The target is a putative pre-16S rRNA nuclease from Methylococcales, and the starting design is a helical minibinder of 67 residues.

Target sequence: MAEVPADSRGATYLGFDFGERNIGVAVGQSVTGTAAPLRTLRAQPSARLWAAISELIDQWLPAGLVVGLSHQQDGSENPITAPTLRFCRQLEGRYRLPVYTVDETLTTAESRTHFYQRRRRKSVEFEQVKDEMAAQLILQTWFSIDKASPR

Starting design: PPTVYDRMSPKTLLQAAEIFANELLSQHPDKEELIKEFKEEAKKAIEEGDGAKFEDAVVEYNERIQQ

Predicted structure:
């Protein structure tokens, strides 16, 4: 199988905002540190979900996959954490691509508010794309930190 | 050297150019002319089937926009 060279002067990544009903997807370019929302996928039926993810991977040829992890403010485990980590393991098993996680607390509440407010012009349209915009923020956060190691 | 952009379809490359340009404009609204130039150079690279030229455009214009 042909390998995408690791030393390309820019690599494409897919980012995921995992939810049990909807999964937001974004694409990003590591050199520019830019990301854009792509799609919101329904989590069920799972066969359709995985077909859609495979299509995106075939289209974008990402060098890696990035998934956001949420934590409760009081340090307790978020109920979505275990399903999210299972999703990460499924990505690793299916595609043999590096899967990275981003702790969503690495962005301040103020920075998150500014991110959404700059892009939020119409409240009705925003609700339709908020999941893929969350994936966009996840990728932008990951580009801003040191990428020394996968999860 | 071959790039990942040589393996992407022209449709995907056009989509990439548009979405990255729109995000760059959101971050740098004062750089509209440079971003327009990026899109034109990216489209030329796509028409020529030259992924290395596409990559060069991404890298070069990002550096100029970040200034």
């Amino acid at each position: 199988m042909a390998e995408v060279p690791a030393d390309s002067r820019g690599a494409t990544y897919l980012g995921f905002d995992f939810g049990e009903r909807n999964i937001g997807v974004a694409v990003g370019q590591s050199v520019t540190g830019t990301a854009a929302p792509l799609r919101t996928l329904r989590a069920q039926p799972s066969a359709r979900l995985w077909a859609a993810i495979s299509e995106l991977i075939d289209q974008w040829l990402p060098a890696g996959l990035v998934v956001g992890l949420s934590h409760q403010q009081d340090g307790s485990e978020n109920p979505i954490t275990a399903p999210t980590l299972r999703f990460c393991r499924q990505l690793e098993g299916r595609y043999r691509l590096p899967v990275y996680t981003v702790d969503e607390t690495l962005t301040t509440a103020e920075s998150r508010t500014h991110f959404y407010q700059r892009r939020r012009r119409k409240s009705v349209e925003f609700e339709q794309v908020k999941d893929e915009m969350a994936a966009q923020l996840i990728l932008q956060t990951w580009f801003s930190i040191d990428k020394a190691s996968p999860r | 050297p071959p790039t990942v952009y040589d393996r992407m379809s022209p449709k995907t490359l056009l989509q990439a150019a548009e979405i990255f340009a729109n995000e760059l404009l959101s971050q740098h609204p004062d750089k509209e002319e440079l971003i327009k130039e990026f899109k034109e150079e990216a489209k030329k690279a796509i028409e020529e089937g030259d992924g290395a030229k596409f990559e060069d455009a991404v890298v070069e214009y990002n550096e100029r926009i970040q200034q």

The binder's first helix lies across the target, reaching from target Gln59 and Trp60, over the strand residues around Gln29 and Thr34, to Arg119. Its opening loop rests against target Leu61, and its third helix meets target Arg9, Val31 and Thr32. All structures and binding outcomes here are predictions, with no experiment behind them.

Each design changes the binder and is compared with the reference, meaning the best design so far.

Statement: p.Phe20Ile would impair recognition of the target. True?

Result: Not true; predicted recognition improves greatly, and this design becomes the reference. In the first helix, Phe20 lies against target Gly28 and Gln29, while Ile20 keeps only Gln29. Binder Glu23 also loses a hydrogen bond to target Gln136, so the contacts alone do not explain the gain. A smaller, branched side chain may let the helix sit more comfortably against the strand.

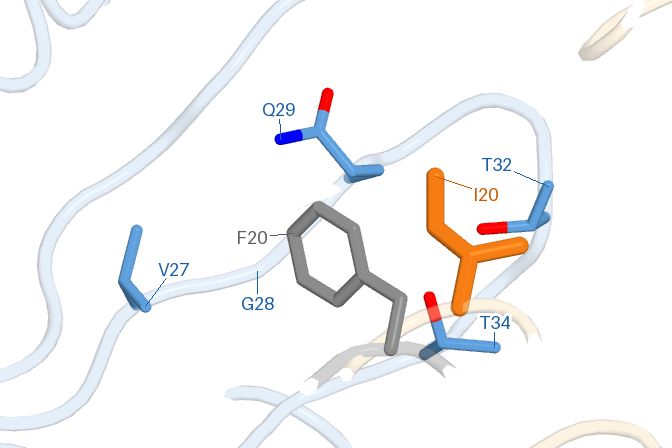
The change p.Phe20Ile near target Gly28, Gln29 and Thr32, with the old side chain gray, the new one orange and target residues blue. These views use one predicted model apiece and draw its polar contacts as dashes; the text follows the consensus of the predictions, so the two can differ.

I need a binder at least as good as the reference. Does p.Ala16Leu clear that bar?

Result: Yes, it is predicted to surpass the reference, and the change is carried forward. One helical turn from position 20, Ala16 touches only target Trp60. Leu16 reaches target Gln29 as well, probably filling space that a methyl group leaves empty.

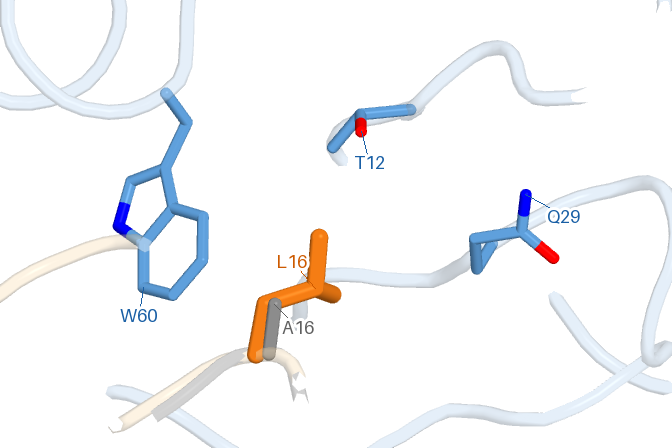
The change p.Ala16Leu beside target Thr12, Gln29 and Trp60.

Is p.Ile19Phe tolerated without loss of affinity?

Result: Yes, predicted affinity is about the same, and the reference stays. Ile19, in the first helix, rests on target Ala35 and Ala36, whereas the ring spreads over target Val27, Ala36, Leu38 and Trp60. This nonpolar patch seems to have room for a larger side chain without rewarding it.

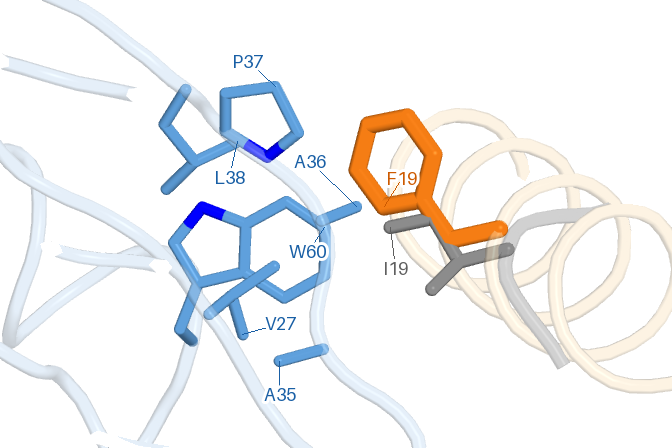
The change p.Ile19Phe among target Val27, Ala36, Leu38 and Trp60.

Would p.Gln15Lys + p.Ser26Ile + p.Val58Ile strengthen the binder's grip?

Result: Yes, modelled binding strengthens, and all three changes enter the reference. Ser26 only grazes target Arg118, while Ile26 hydrogen-bonds to it through the backbone and leans on target Arg119. Lys15 stays on target Trp60 but gives up the hydrogen bond to Gln59, and binder Tyr5 loses its bond to target Gln29. Position 58, in the third helix, remains at the fringe. Ile26 is a plausible contributor, but its effect cannot be separated from the others.

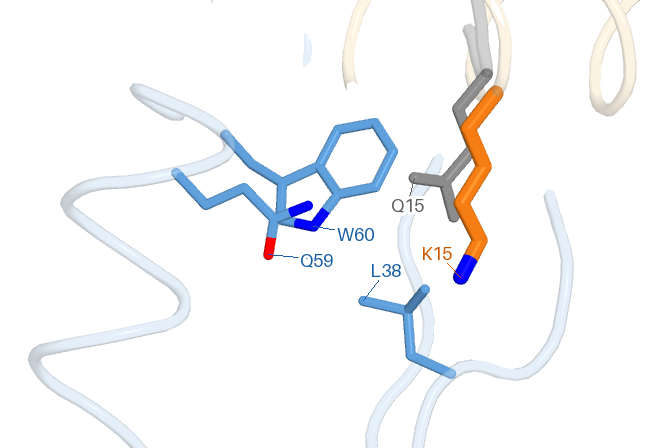
The change p.Gln15Lys near target Leu38, Gln59 and Trp60.

Suppose someone swaps in p.Ile19Arg + p.Leu24Val + p.Ile26Ala. Is that an upgrade for binding?

Result: No, it is a large predicted downgrade, and the reference stands. Arg19 trades target Ala35 for Leu38, bringing a charge to a nonpolar patch. The shorter Val24 scarcely reaches target Thr34, and Ala26 keeps the backbone bond to target Arg118 but leaves Arg119. Binder Lys15 also comes off target Trp60. Poorer packing along the first helix probably outweighs new contacts at binder Tyr5 and Ile58, though no single change can be blamed.

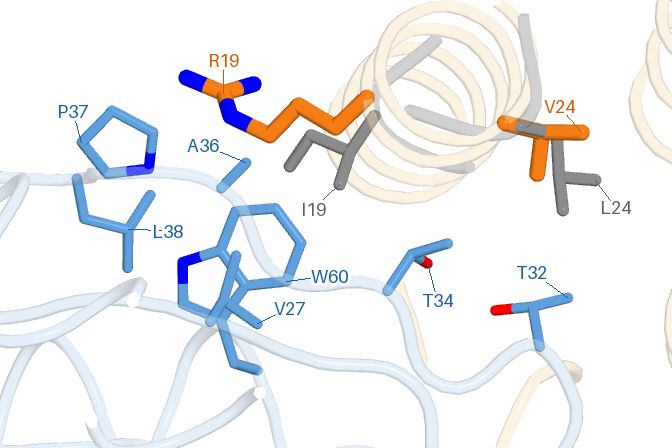
The changes p.Ile19Arg + p.Leu24Val near target Thr34, Ala36 and Leu38.

Is the interaction likely to be reinforced by p.Glu23Phe?

Result: No, it is predicted to be undermined, so Glu23 stays. This first-helix glutamate forms a salt bridge with target Arg119 and, in the reference, a hydrogen bond with target Gln136. Phenylalanine touches target Thr34 and Gln140 but can make neither polar link. Binder Ile26 also loses hold of target Arg118 and Arg119, which may add to the cost.

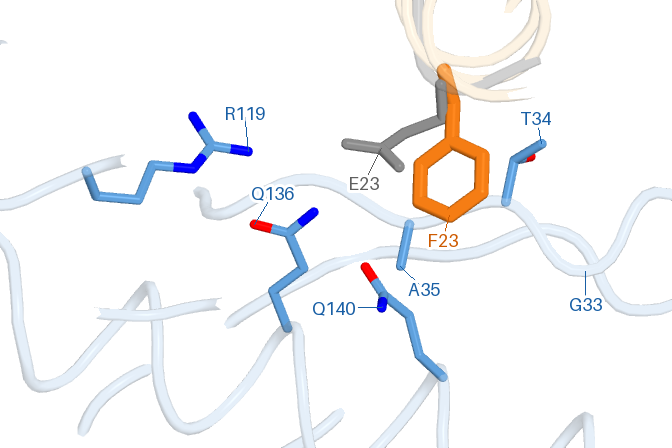
The change p.Glu23Phe among target Thr34, Arg119, Gln136 and Gln140.

Statement: p.Arg7Lys would impair recognition of the target. True?

Result: Not true; predicted recognition holds steady, and the reference is unchanged. Arg7, in the opening loop, lies against target Leu61. Lysine keeps the positive charge but only brushes that leucine, suggesting that the contact contributes little.

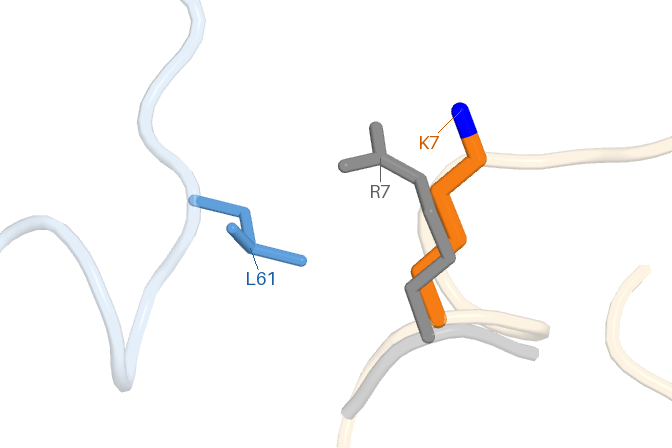
The change p.Arg7Lys beside target Leu61.

I need to match the reference or beat it. Does p.Leu16Gln + p.Ile20Val + p.Leu24Ile manage that?

Result: No, its computed binding falls short, and none of the changes is kept. Gln16 stays on target Trp60, adding contact with target Gln29 and a hydrogen bond to target Thr12. Val20 still meets target Gln29 and Thr32, while residue 24 shifts from target Thr34 to Thr32. The contacts offer no clear cause. Burying a polar amide and trimming a nonpolar side chain may cost more than the new bond returns.

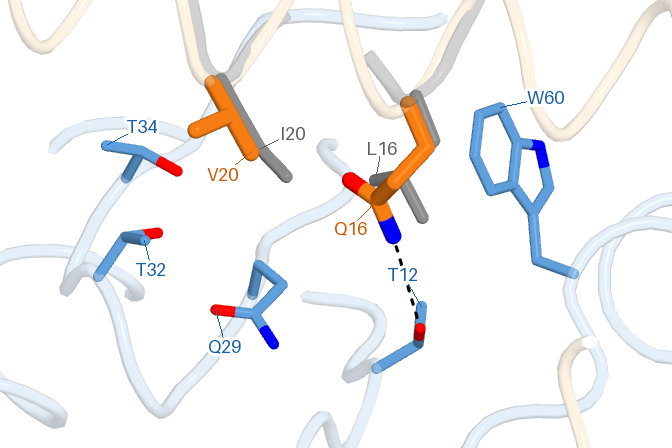
The changes p.Leu16Gln + p.Ile20Val near target Thr12, Gln29, Thr32 and Trp60.

Is p.Glu23Tyr tolerated without loss of affinity?

Result: No, predicted affinity drops, and the reference keeps glutamate. Tyr23 lies against target Gly33, Thr34 and Gln140, but the links to target Arg119 and Gln136 disappear, and binder residues 19, 24 and 26 each lose packing. As with phenylalanine, a bulky neutral ring seems a poor substitute for the carboxylate.

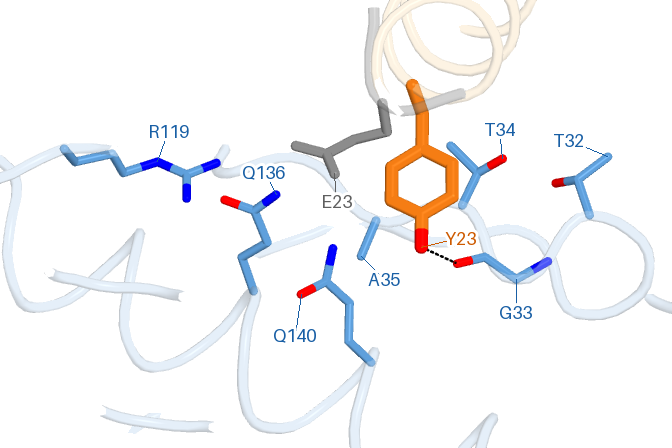
The change p.Glu23Tyr among target Gly33, Thr34, Arg119, Gln136 and Gln140.

Would p.Ile19Val strengthen how the binder grips the target?

Result: No, modelled binding stays roughly level, and Ile19 remains. Valine is one carbon smaller yet still covers target Ala35 and Ala36. Taken with phenylalanine, this suggests that the size of a nonpolar residue matters little here.

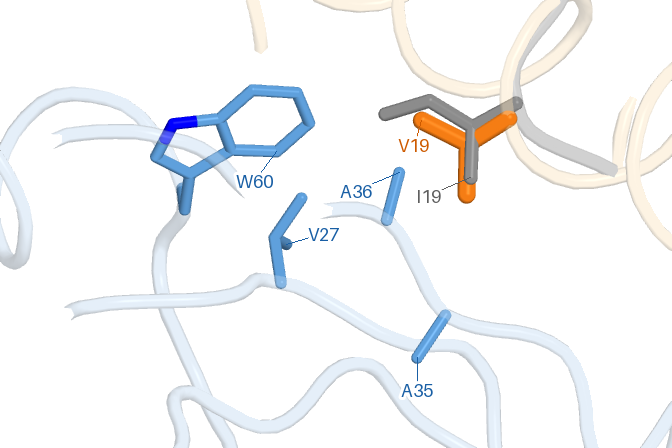
The change p.Ile19Val beside target Ala35 and Ala36.

Suppose p.Arg7Trp is swapped in. Would that be an upgrade?

Result: No, the prediction is more of a wash, and Arg7 stays. Despite its size, tryptophan makes only glancing contact with target Leu61, where arginine rests more fully. This loop position appears not to need its charge.

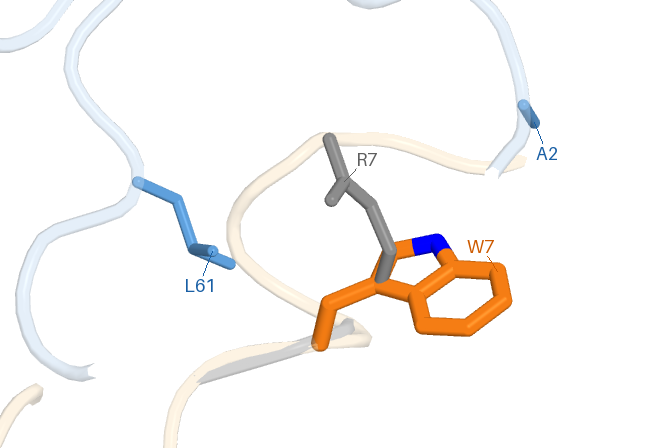
The change p.Arg7Trp near target Ala2 and Leu61.

Is p.Leu16Met likely to reinforce the interaction?

Result: No, it is expected to leave binding about as it is, so Leu16 is retained. Methionine preserves the contact with target Trp60 and also reaches target Thr12. Either of these similarly sized hydrophobic residues seems to fill the space adequately.

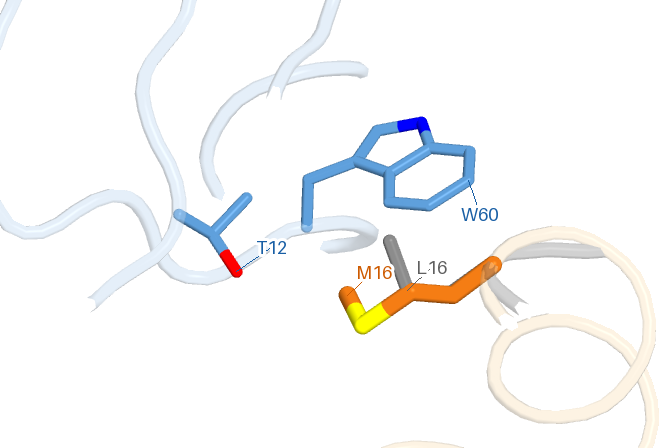
The change p.Leu16Met beside target Thr12 and Trp60.

Statement: p.Gln27Arg + p.Glu55Asp + p.Gln66Asn would impair recognition. True?

Result: Not true; computed recognition is about the same, and the reference stands. In the first helix, Arg27 hydrogen-bonds to the target backbone at Thr32 and Gly33, where glutamine reaches only Gly33. In the third, Asn66 loses a faint touch on target Thr32, and residues 55 and 56 both lose their salt bridges to target Arg9. Gains may offset losses, or those bridges may be worth little.

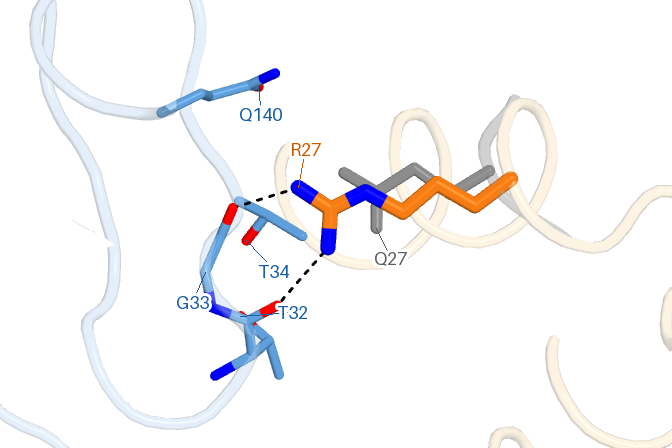
The change p.Gln27Arg near target Thr32 and Gly33.

I need a binder no weaker than the reference. Does p.Arg7Leu + p.Thr12Leu + p.Glu55Trp qualify?

Result: No, it is predicted to fall short and is set aside. Leu7 still meets target Leu61. Binder Leu12 stays against target Gln59 and Trp60 but lacks the hydroxyl for threonine's hydrogen bond to Gln59. Trp55 covers target Arg9, Gly10 and Val31 without a salt bridge, and binder Asp56 and Val59 also lose their contacts with that arginine. The missing polar links may matter, but their shares are unresolved.

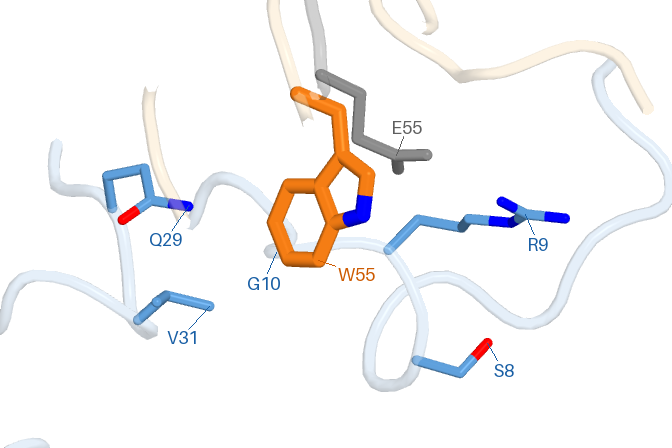
The change p.Glu55Trp among target Arg9, Gly10 and Val31.

Can the binder take p.Tyr5Arg without losing affinity?

Result: No, computed affinity declines, and Tyr5 stays. In the reference, this loop tyrosine only skims target Gly10, Thr12 and Gln29. Arginine adds hydrogen bonds to target Thr12 and the Gly10 backbone, while binder Glu55 loses packing against target Arg9. These contacts do not readily explain the decline, though a positive charge near target Arg9 could be unfavorable.

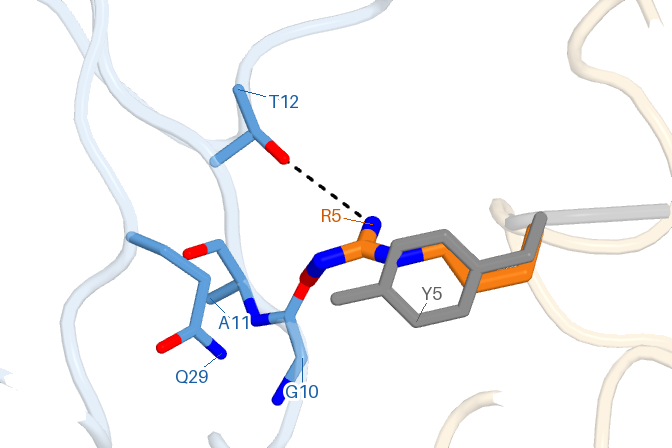
The change p.Tyr5Arg near target Gly10, Thr12 and Gln29.

Would p.Val4Lys tighten the grip on the target?

Result: No, predicted binding hardly moves, and the reference is kept. In the opening loop, Val4 rests on target Leu61, whereas lysine meets target Ala11 and hydrogen-bonds to the backbone of target Gly10. The two arrangements seem to be of similar value.

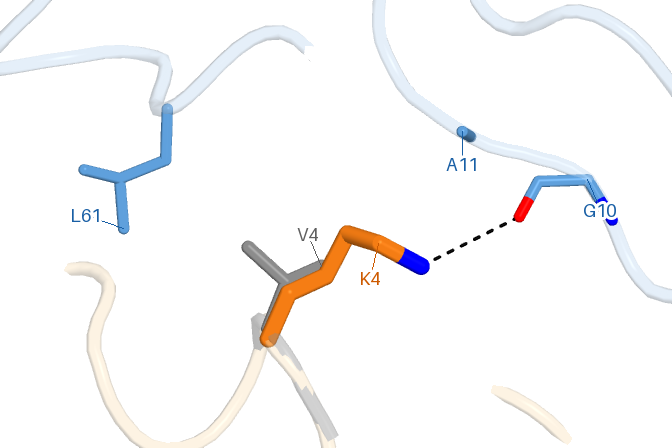
The change p.Val4Lys near target Gly10, Ala11 and Leu61.

Suppose someone swaps in p.Glu55Asp alone. Is that an upgrade?

Result: No, it comes out about even in the prediction, so Glu55 remains. The shorter aspartate loses the salt bridge and only grazes target Ser8 and Arg9. Meanwhile binder Tyr5 and Glu23 gain hydrogen bonds to target Gln29 and Gln140, respectively. The bridge appears dispensable, as those exposed to water often are.

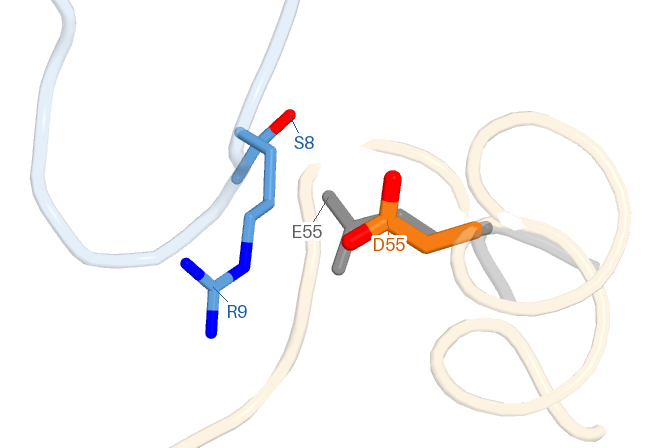
The change p.Glu55Asp beside target Ser8 and Arg9.

Is the interaction likely to be reinforced by p.Pro2Leu + p.Lys15Glu + p.Asn22Asp?

Result: No, it is predicted to stay much as it is, and nothing is carried forward. Binder positions 2 and 22 make no lasting contact with the target before or after. Glu15 stays on target Trp60 and regains a hydrogen bond to target Gln59, while binder Ile19 slips off target Ala35. In this combination, position 15 accepts a reversed charge.

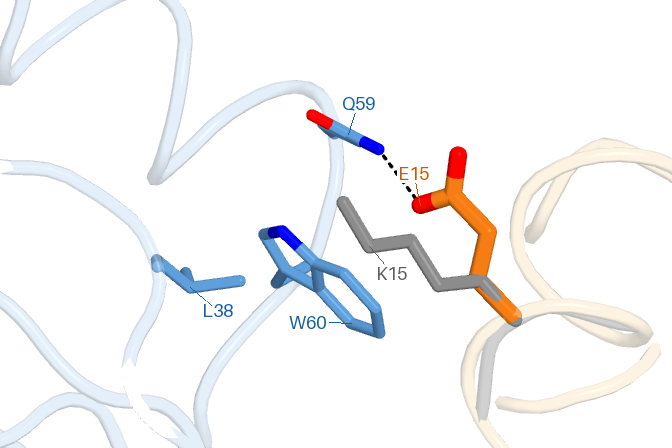
The change p.Lys15Glu near target Leu38, Gln59 and Trp60.

The best design overall carries p.Gln15Lys + p.Ala16Leu + p.Phe20Ile + p.Ser26Ile + p.Val58Ile. Its predicted binding is far better than that of the starting design, and its interface is modelled with confidence.

Final sequence: PPTVYDRMSPKTLLKLAEIIANELLIQHPDKEELIKEFKEEAKKAIEEGDGAKFEDAIVEYNERIQQ

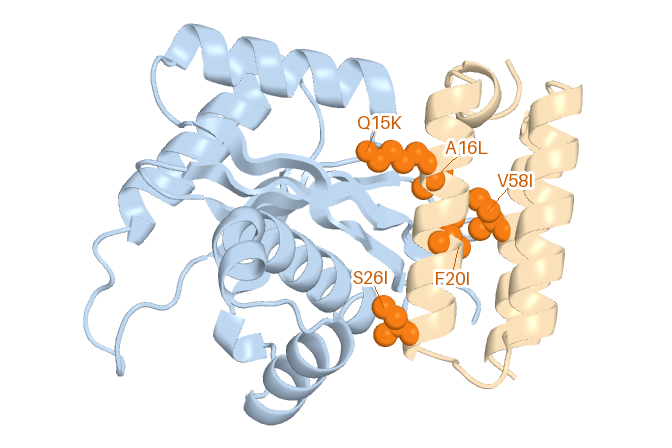
The whole final complex, with the target pale blue, the binder pale orange and side chains that differ from the start as orange spheres.

What does this target want from a binder?

The predictions favor a first helix with a well-fitted nonpolar face. That means isoleucine over phenylalanine at position 20, against target Gln29 and Thr32, and leucine or methionine at 16, against target Trp60. Position 19 accepts valine, isoleucine or phenylalanine. Beside that face, they favor glutamate at 23, paired with target Arg119 and Gln136. Binder Thr12, Leu24 and Ile26 also look worth keeping, although the evidence for them comes only from combined changes.

The opening loop and third helix complete the interface, with some freedom at binder positions 4 and 7 and either acidic residue at 55. The predictions disfavor aromatic rings at 23, arginine in place of Tyr5, and combinations that put a polar or charged residue at 16 or 19 while shortening nearby nonpolar side chains. Extra contacts alone are a poor guide to better predicted binding.